The starting design is a 121-residue nanobody that sits against a largely helical surface of its target, a fungal protein annotated as dephospho-CoA kinase (COAE).

Target sequence: MPTTCHRPRDELIECVLKSDCVRIQKHTVKECLQDPELIKTLPENCQAIRFSFLECKRSLLDMRRRFRGPKAS

Starting design: EVQLVESGGGVVQPGGSLRLSCAASGFTFRKYEMSWVRQAPGKGPEWVSWIVNDGDITFYADSVKGRFTISRDNSKNTLYLQMNSLRPEDTALYYCARDKGSLSDPGFDYSSQGTLVTVSS

Co-folded model of the target and the binder:
Amino acid sequence: MPTTCHRPRDELIECVLKSDCVRIQKHTVKECLQDPELIKTLPENCQAIRFSFLECKRSLLDMRRRFRGPKAS
Amino acid sequence: EVQLVESGGGVVQPGGSLRLSCAASGFTFRKYEMSWVRQAPGKGPEWVSWIVNDGDITFYADSVKGRFTISRDNSKNTLYLQMNSLRPEDTALYYCARDKGSLSDPGFDYSSQGTLVTVSS
């Protein structure tokens, strides 16, 4: 079963590394993805990859819930 | 020190509405994705909703989709959950949680103590 989001994460990191946020403004990838003002500056393709990564993370949360099922005491 | 303090719980009738708030301090709120989690009596924790750090993207568990709305105000360091069309099965302890980070697998490193929501006739 898939238990990680490595592929979309790596694609997002690669995209952000090529962005002006990193190359010109000299921010780290993490900073460019944490600060809302910096997120807005990312190219449209990076935004699409970011959404795909977030969908993957959401899927992992949903998958964990289905596996846990209700437990009595 | 990181603090998350929620409020707004209470007793409502089926079909009613409540709005939960979560006040954050001790960290840079706008940098973190946030979630609401609930735990019904006798059950384990259930993820309810998730909002990204800039507020543009939200996700919901299927059980609450269309009825609950997560939002945030980064200028006030506050997370919200608007709960409409409440049902008895929504009865639970609701708490807010901070995500470990935007490049991490899903998981929470801090959570509030919780506020009880009871939906009963």

Residues are numbered sequentially along each chain, not by an antibody scheme. Every structure and outcome here is a computed prediction, untested by experiment.

The binder's W47, W50, V52, F59 and P106 cover a target helix carrying L54, K57, R58 and L61. Target K57 forms salt bridges with the binder's E33 and D99. Nearby, the binder's R30, K31, N53 and D54 meet the target stretch from L33 to P36. Each round alters the running best, which begins as this design.

## Round 1: G101Q

How does G101Q change binding to the target? It leaves predicted binding about as is, so the starting design stays. The binder's G101 hydrogen-bonds to target K57 through its backbone, whereas glutamine only grazes target Q34. Binder S104 also loses its bond to K57, and binder D54 its salt bridge to target R50. A new contact between binder L103 and target F53 may compensate.

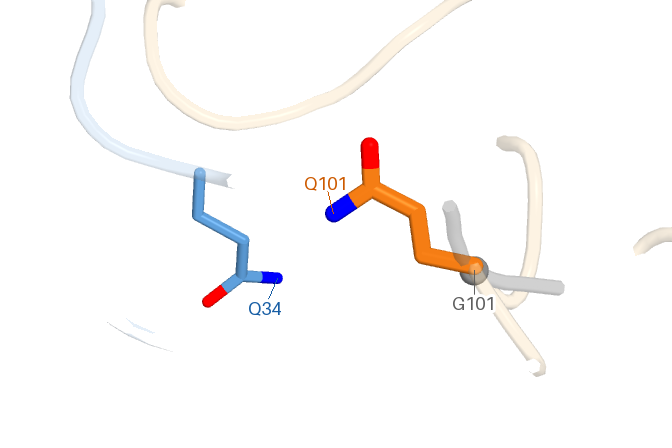
G101Q beside target Q34, with the old side chain in gray, the new one in orange and the target in blue. Throughout, dashed lines are the polar contacts of just the one model drawn; the description keeps to bonds found in a majority of the models.

## Round 2: R30W and W50E

Do R30W and W50E do anything to binding at all? Yes, they are predicted to weaken it, and both are dropped. The binder's R30 pairs with target D35 and touches P36, while its W50 lies across target L54, K57, R58 and L61. The variant cannot be placed reliably on the target, so its contacts are unknown and neither change can be singled out.

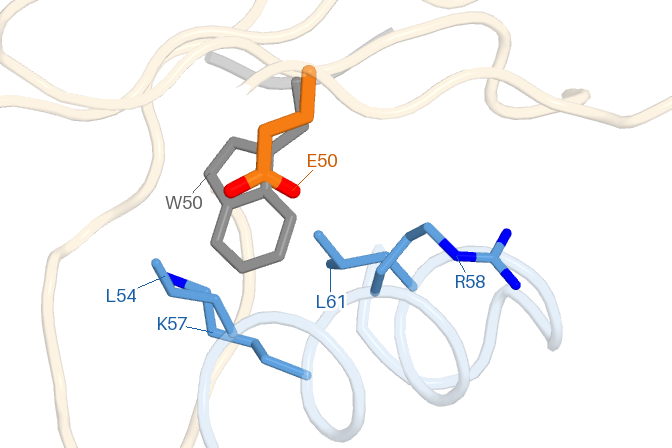
W50E with target L54, K57, R58 and L61.

## Round 3: K31H and S102V

What is the net effect of K31H with S102V? A large gain in predicted binding, making this the running best. Histidine rests against target Q34, as lysine did. Where serine only skimmed the surface, valine settles onto target L33 and Q34. The binder's D54 also reaches target I39, and its P106 backbone bonds to target R64. Burying a nonpolar side chain against leucine plausibly helps, though the changes share the credit.

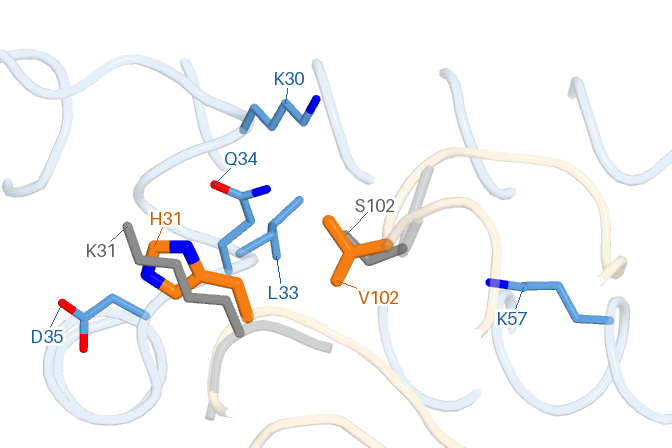
S102V and K31H with target K30, L33, Q34, D35 and K57.

## Round 4: N53P

What is the predicted consequence of N53P for binding? Decline. The binder's N53 hydrogen-bonds to target R50 and to the backbone of L33 and Q34. Proline cannot donate hydrogen bonds and merely brushes target Q34, P36 and I39. Losing those polar links probably explains the drop, and asparagine stays.

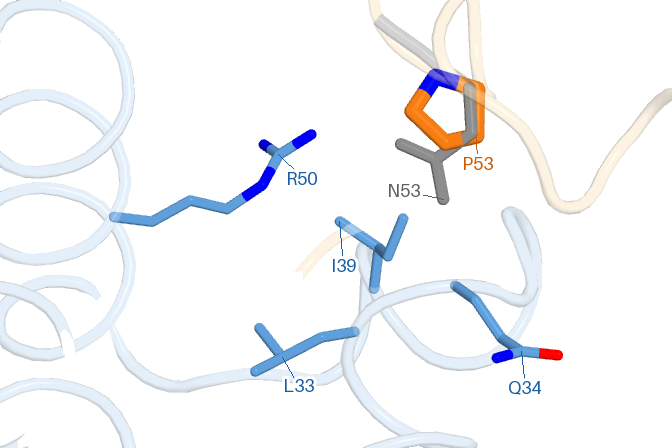
N53P with target L33, Q34, I39 and R50.

## Round 5: D54G

How does D54G change binding? It boosts predicted binding and is carried forward. The binder's aspartate touches target P36 and I39 and forms a salt bridge with R50, while glycine hardly reaches P36. Binder F108 also leaves target P70. These lost contacts do not explain a gain. Perhaps glycine relieves crowding, or lets the loop turn in a way other residues resist.

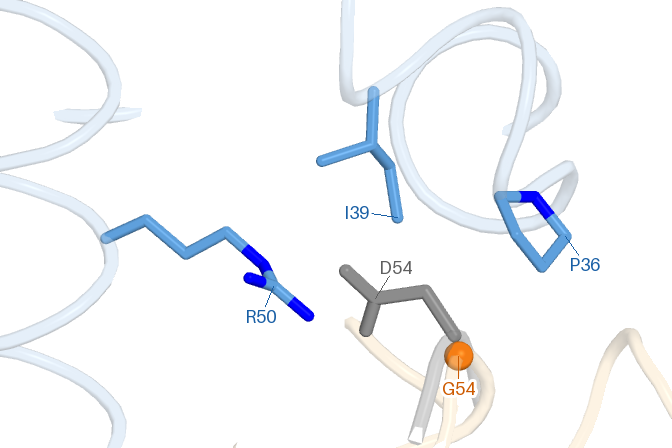
D54G with target P36, I39 and R50.

## Round 6: G54V

Does G54V affect binding at all? Yes, it weakens the modelled binding, so glycine stays. Valine restores contact with target P36 and I39, where glycine makes almost none, and its greasy side chain looks suited to them. Yet both valine and aspartate trail glycine, suggesting that room or backbone freedom matters more here than contact.

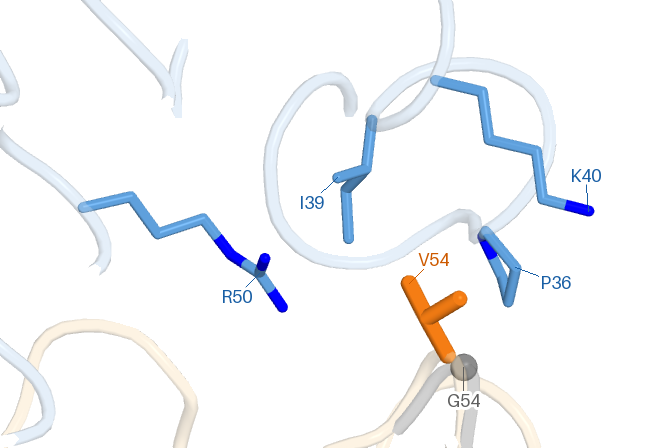
G54V with target P36, I39, K40 and R50.

## Round 7: D99V

What is the net effect of putting D99V into the running best? Essentially none is predicted, and the change is not kept. The binder's aspartate forms a salt bridge with target K57, while valine finds no lasting partner. That bridge seems dispensable, perhaps because other binder groups, including E33, already satisfy the lysine.

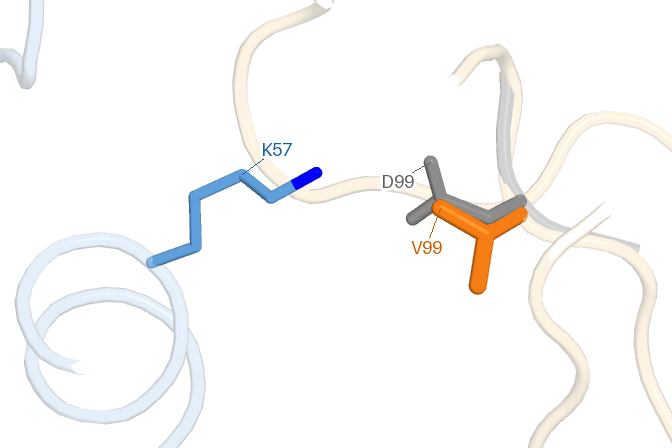
D99V with target K57.

## Round 8: E33D and V102P

What binding consequence is predicted for E33D with V102P? None to speak of, so the running best stands. Shortening the binder's E33 to aspartate breaks its salt bridge with target K57, leaving a faint touch on L54. Proline keeps valine's contacts with target L33 and Q34 and adds K30. A loss and a gain may cancel, or both changes may matter little.

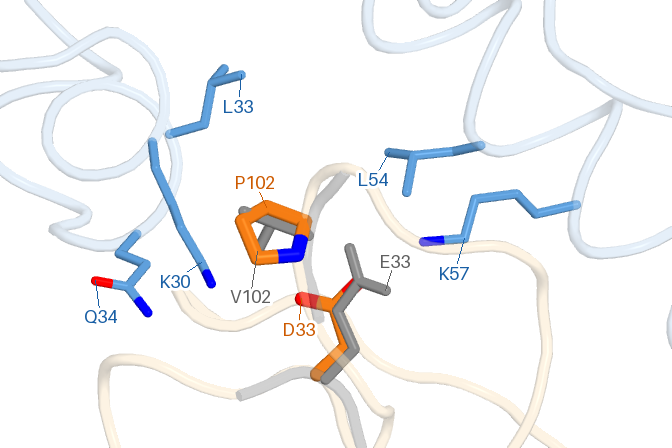
V102P and E33D with target K30, L33, Q34, L54 and K57.

## Round 9: F59M and Y110L

How do F59M and Y110L change binding? They sharply erode predicted binding and are discarded. Methionine keeps phenylalanine's contacts with target L54 and R58 and adds E55, but binder W50 slips off target K57 and R58. Binder position 110 has no stable contact before or after. A flat ring at 59 may brace this patch better than a flexible chain, although Y110L could be acting indirectly.

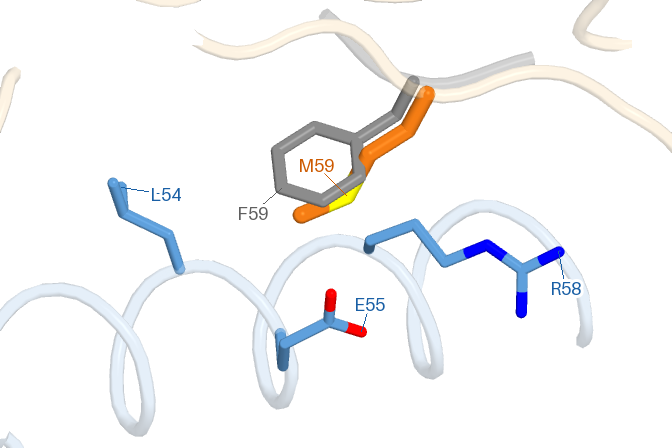
F59M with target L54, E55 and R58.

## Round 10: F108N

Does F108N do anything to binding? Not really: it is predicted to be neutral, and the running best is unchanged. The binder's phenylalanine nestles against target L61 and F67. Asparagine instead lies against target R68 and hydrogen-bonds to its backbone. Nonpolar contact is exchanged for a polar link to a loop, apparently at about equal value.

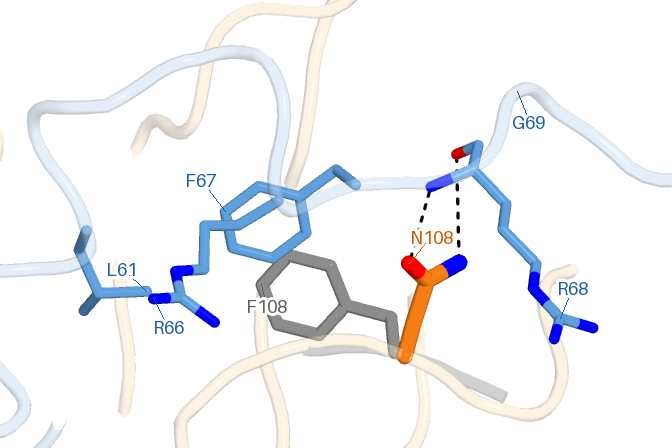
F108N with target L61, R66, F67, R68 and G69.

## Round 11: G54D and F59L

What is the net effect of G54D with F59L? A large loss in predicted binding, so neither is kept. Aspartate regains target P36, I39 and the R50 salt bridge, but this undoes the favorable change of round 5. Leucine holds target R58 while losing phenylalanine's contact with L54, and binder W50 again leaves target K57 and R58. Removing the ring probably adds to the cost of restoring aspartate.

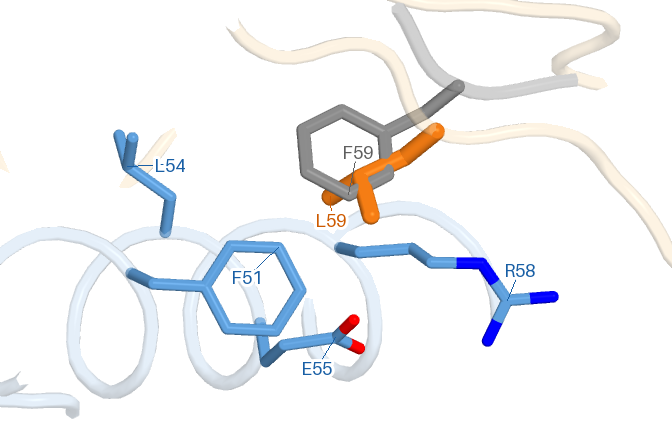
F59L with target F51, L54, E55 and R58.

## Round 12: H31T and W50D

What is the predicted effect of H31T with W50D? None, and the running best stays. Threonine touches target Q34 as histidine does. Aspartate gives up tryptophan's contacts with target L54, K57, R58 and L61, while binder D105 gains a hydrogen bond to target H6. The contacts do not readily explain this tolerance, but W50 may contribute less than its size suggests.

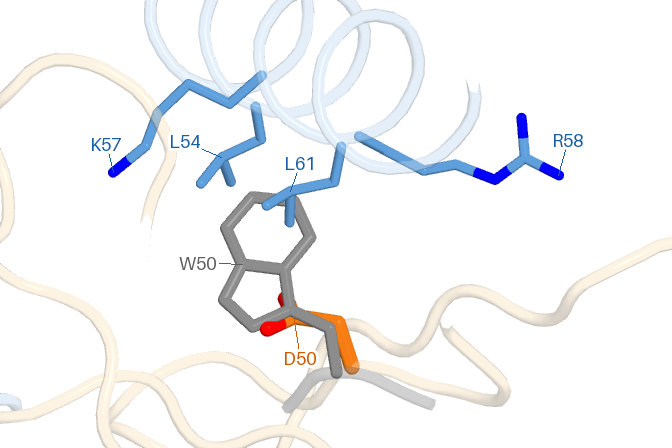
W50D with target L54, K57, R58 and L61.

## Round 13: D99S and D109N

How do D99S and D109N change binding? They leave computed binding much as it is and are set aside. Serine loses aspartate's salt bridge to target K57, and binder G101 loses its backbone bond to the same lysine. Binder position 109 goes from no stable contact to grazing target P70 and K71. As in round 7, the D99 bridge appears optional.

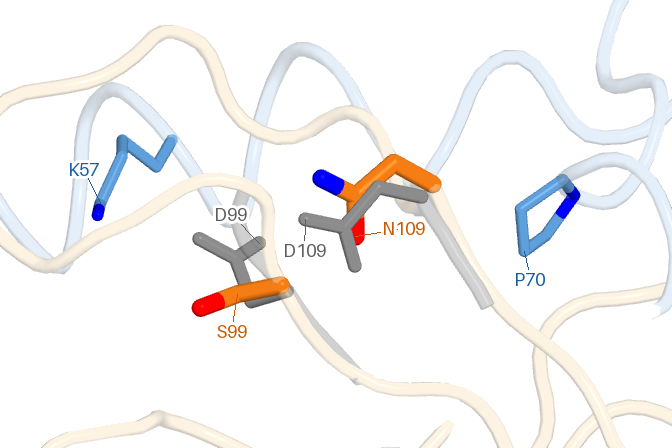
D99S and D109N with target K57 and P70.

## Round 14: R30H and V52L

Do R30H and V52L make any difference to binding? Yes, they are predicted to weaken it greatly, and both are dropped. Arginine leans on target P36, whereas histidine only skims it and Q34. Leucine meets target L54 as valine does, but the binder's W50 loses target K57 and R58, and its D99 bridge breaks. The bulkier leucine may shift its neighbors, though R30H could also be responsible.

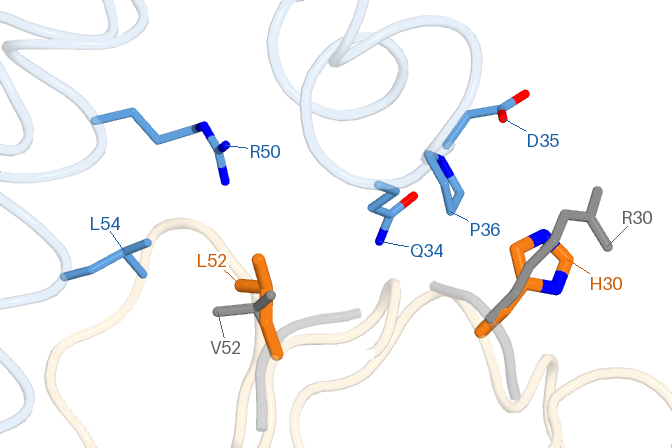
R30H and V52L with target Q34, D35, P36, R50 and L54.

## Round 15: N53V and P106G

What is the net effect of N53V with P106G? A loss in predicted binding, so the running best holds. Valine touches target Q34 but cannot make asparagine's hydrogen bonds to target L33, Q34 and R50. Glycine retains little of proline's fit against target K57, L60 and L61, and the backbone bond to R64 disappears. Either loss could account for the result.

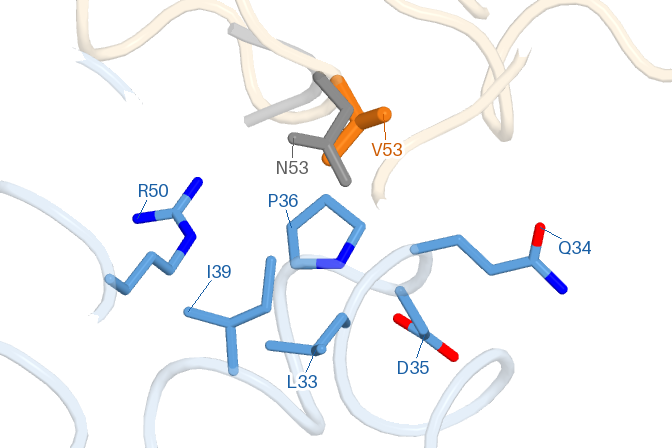
N53V with target L33, Q34, D35, P36, I39 and R50.

## Round 16: W50Y and F108N

What is predicted for binding with W50Y and F108N? Improvement, and both join the running best. Of tryptophan's target contacts, tyrosine keeps only L61. Asparagine leaves L61 but keeps target F67, adding contact with R68 and a bond to its backbone. The binder's S35, L93 and Y95 also engage that loop, at target F67, P70 and R68 respectively, while its D99 and G101 release target K57.

F108N alone is neutral in round 10, so W50Y matters, either by itself or in partnership. The smaller ring may let the target loop settle against the nanobody's framework.

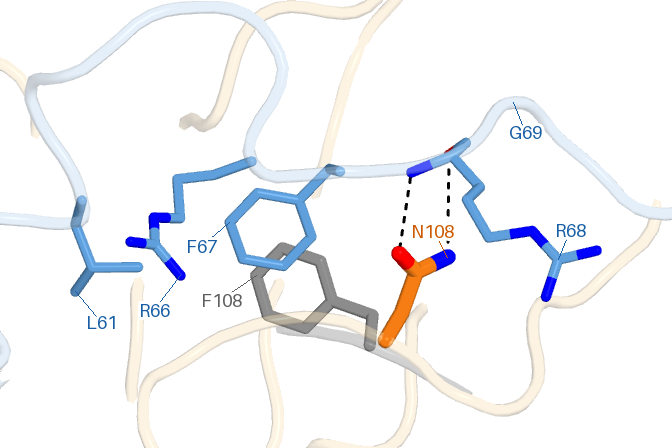
F108N with target L61, R66, F67, R68 and G69.

## Round 17: E33W and P106L

How do E33W and P106L change binding? They severely erode predicted binding, and neither is kept. Tryptophan replaces glutamate's salt bridge to target K57 with bulk against L54 and K57. Leucine keeps proline's contacts with target K57 and L61 but loses L60 and a backbone bond to R66. Binder V102 also loses its backbone bond to K57. Crowding around that lysine is a plausible cause, though the changes cannot be separated.

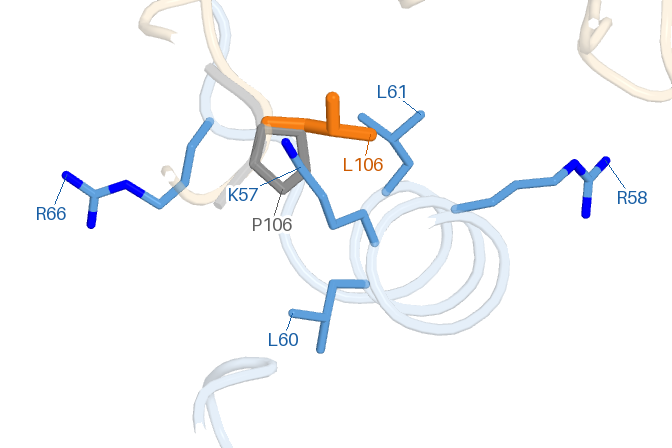
P106L with target K57, R58, L60, L61 and R66.

## The best design and what the target wants

The best design overall comes from round 16 and carries K31H, W50Y, D54G, S102V and F108N. It is predicted to bind far better than the start, and its interface is modelled with confidence.

Final design: EVQLVESGGGVVQPGGSLRLSCAASGFTFRHYEMSWVRQAPGKGPEWVSYIVNGGDITFYADSVKGRFTISRDNSKNTLYLQMNSLRPEDTALYYCARDKGVLSDPGNDYSSQGTLVTVSS

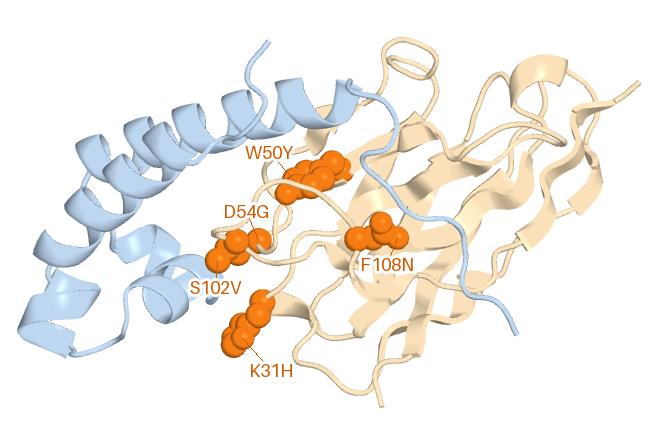
The whole final complex, with the target in pale blue, the binder in pale orange and side chains that differ from the start as orange spheres.

Around target L33 to P36, the predictions favor a binder with a hydrogen-bonding asparagine at 53, glycine at 54 and a compact nonpolar residue at 102, where valine helps in company with H31. They disfavor proline at 53 and aspartate or valine at 54, even though those side chains at 54 add contacts.

Along the target helix from L54 to L61, the favored designs retain the binder's V52, aromatic F59 and rigid P106, with E33 paired to target K57. Variants that enlarge 33 or 52, or replace 59 or 106, fare worse and look best avoided, although all that evidence comes from paired changes. The binder's D99 salt bridge appears expendable.

Toward the target loop from F67 to P70, the predictions favor tyrosine at binder position 50 together with asparagine at 108, a combination that gives up some contact with the helix for a broader fit against the loop and hydrogen bonds to its backbone.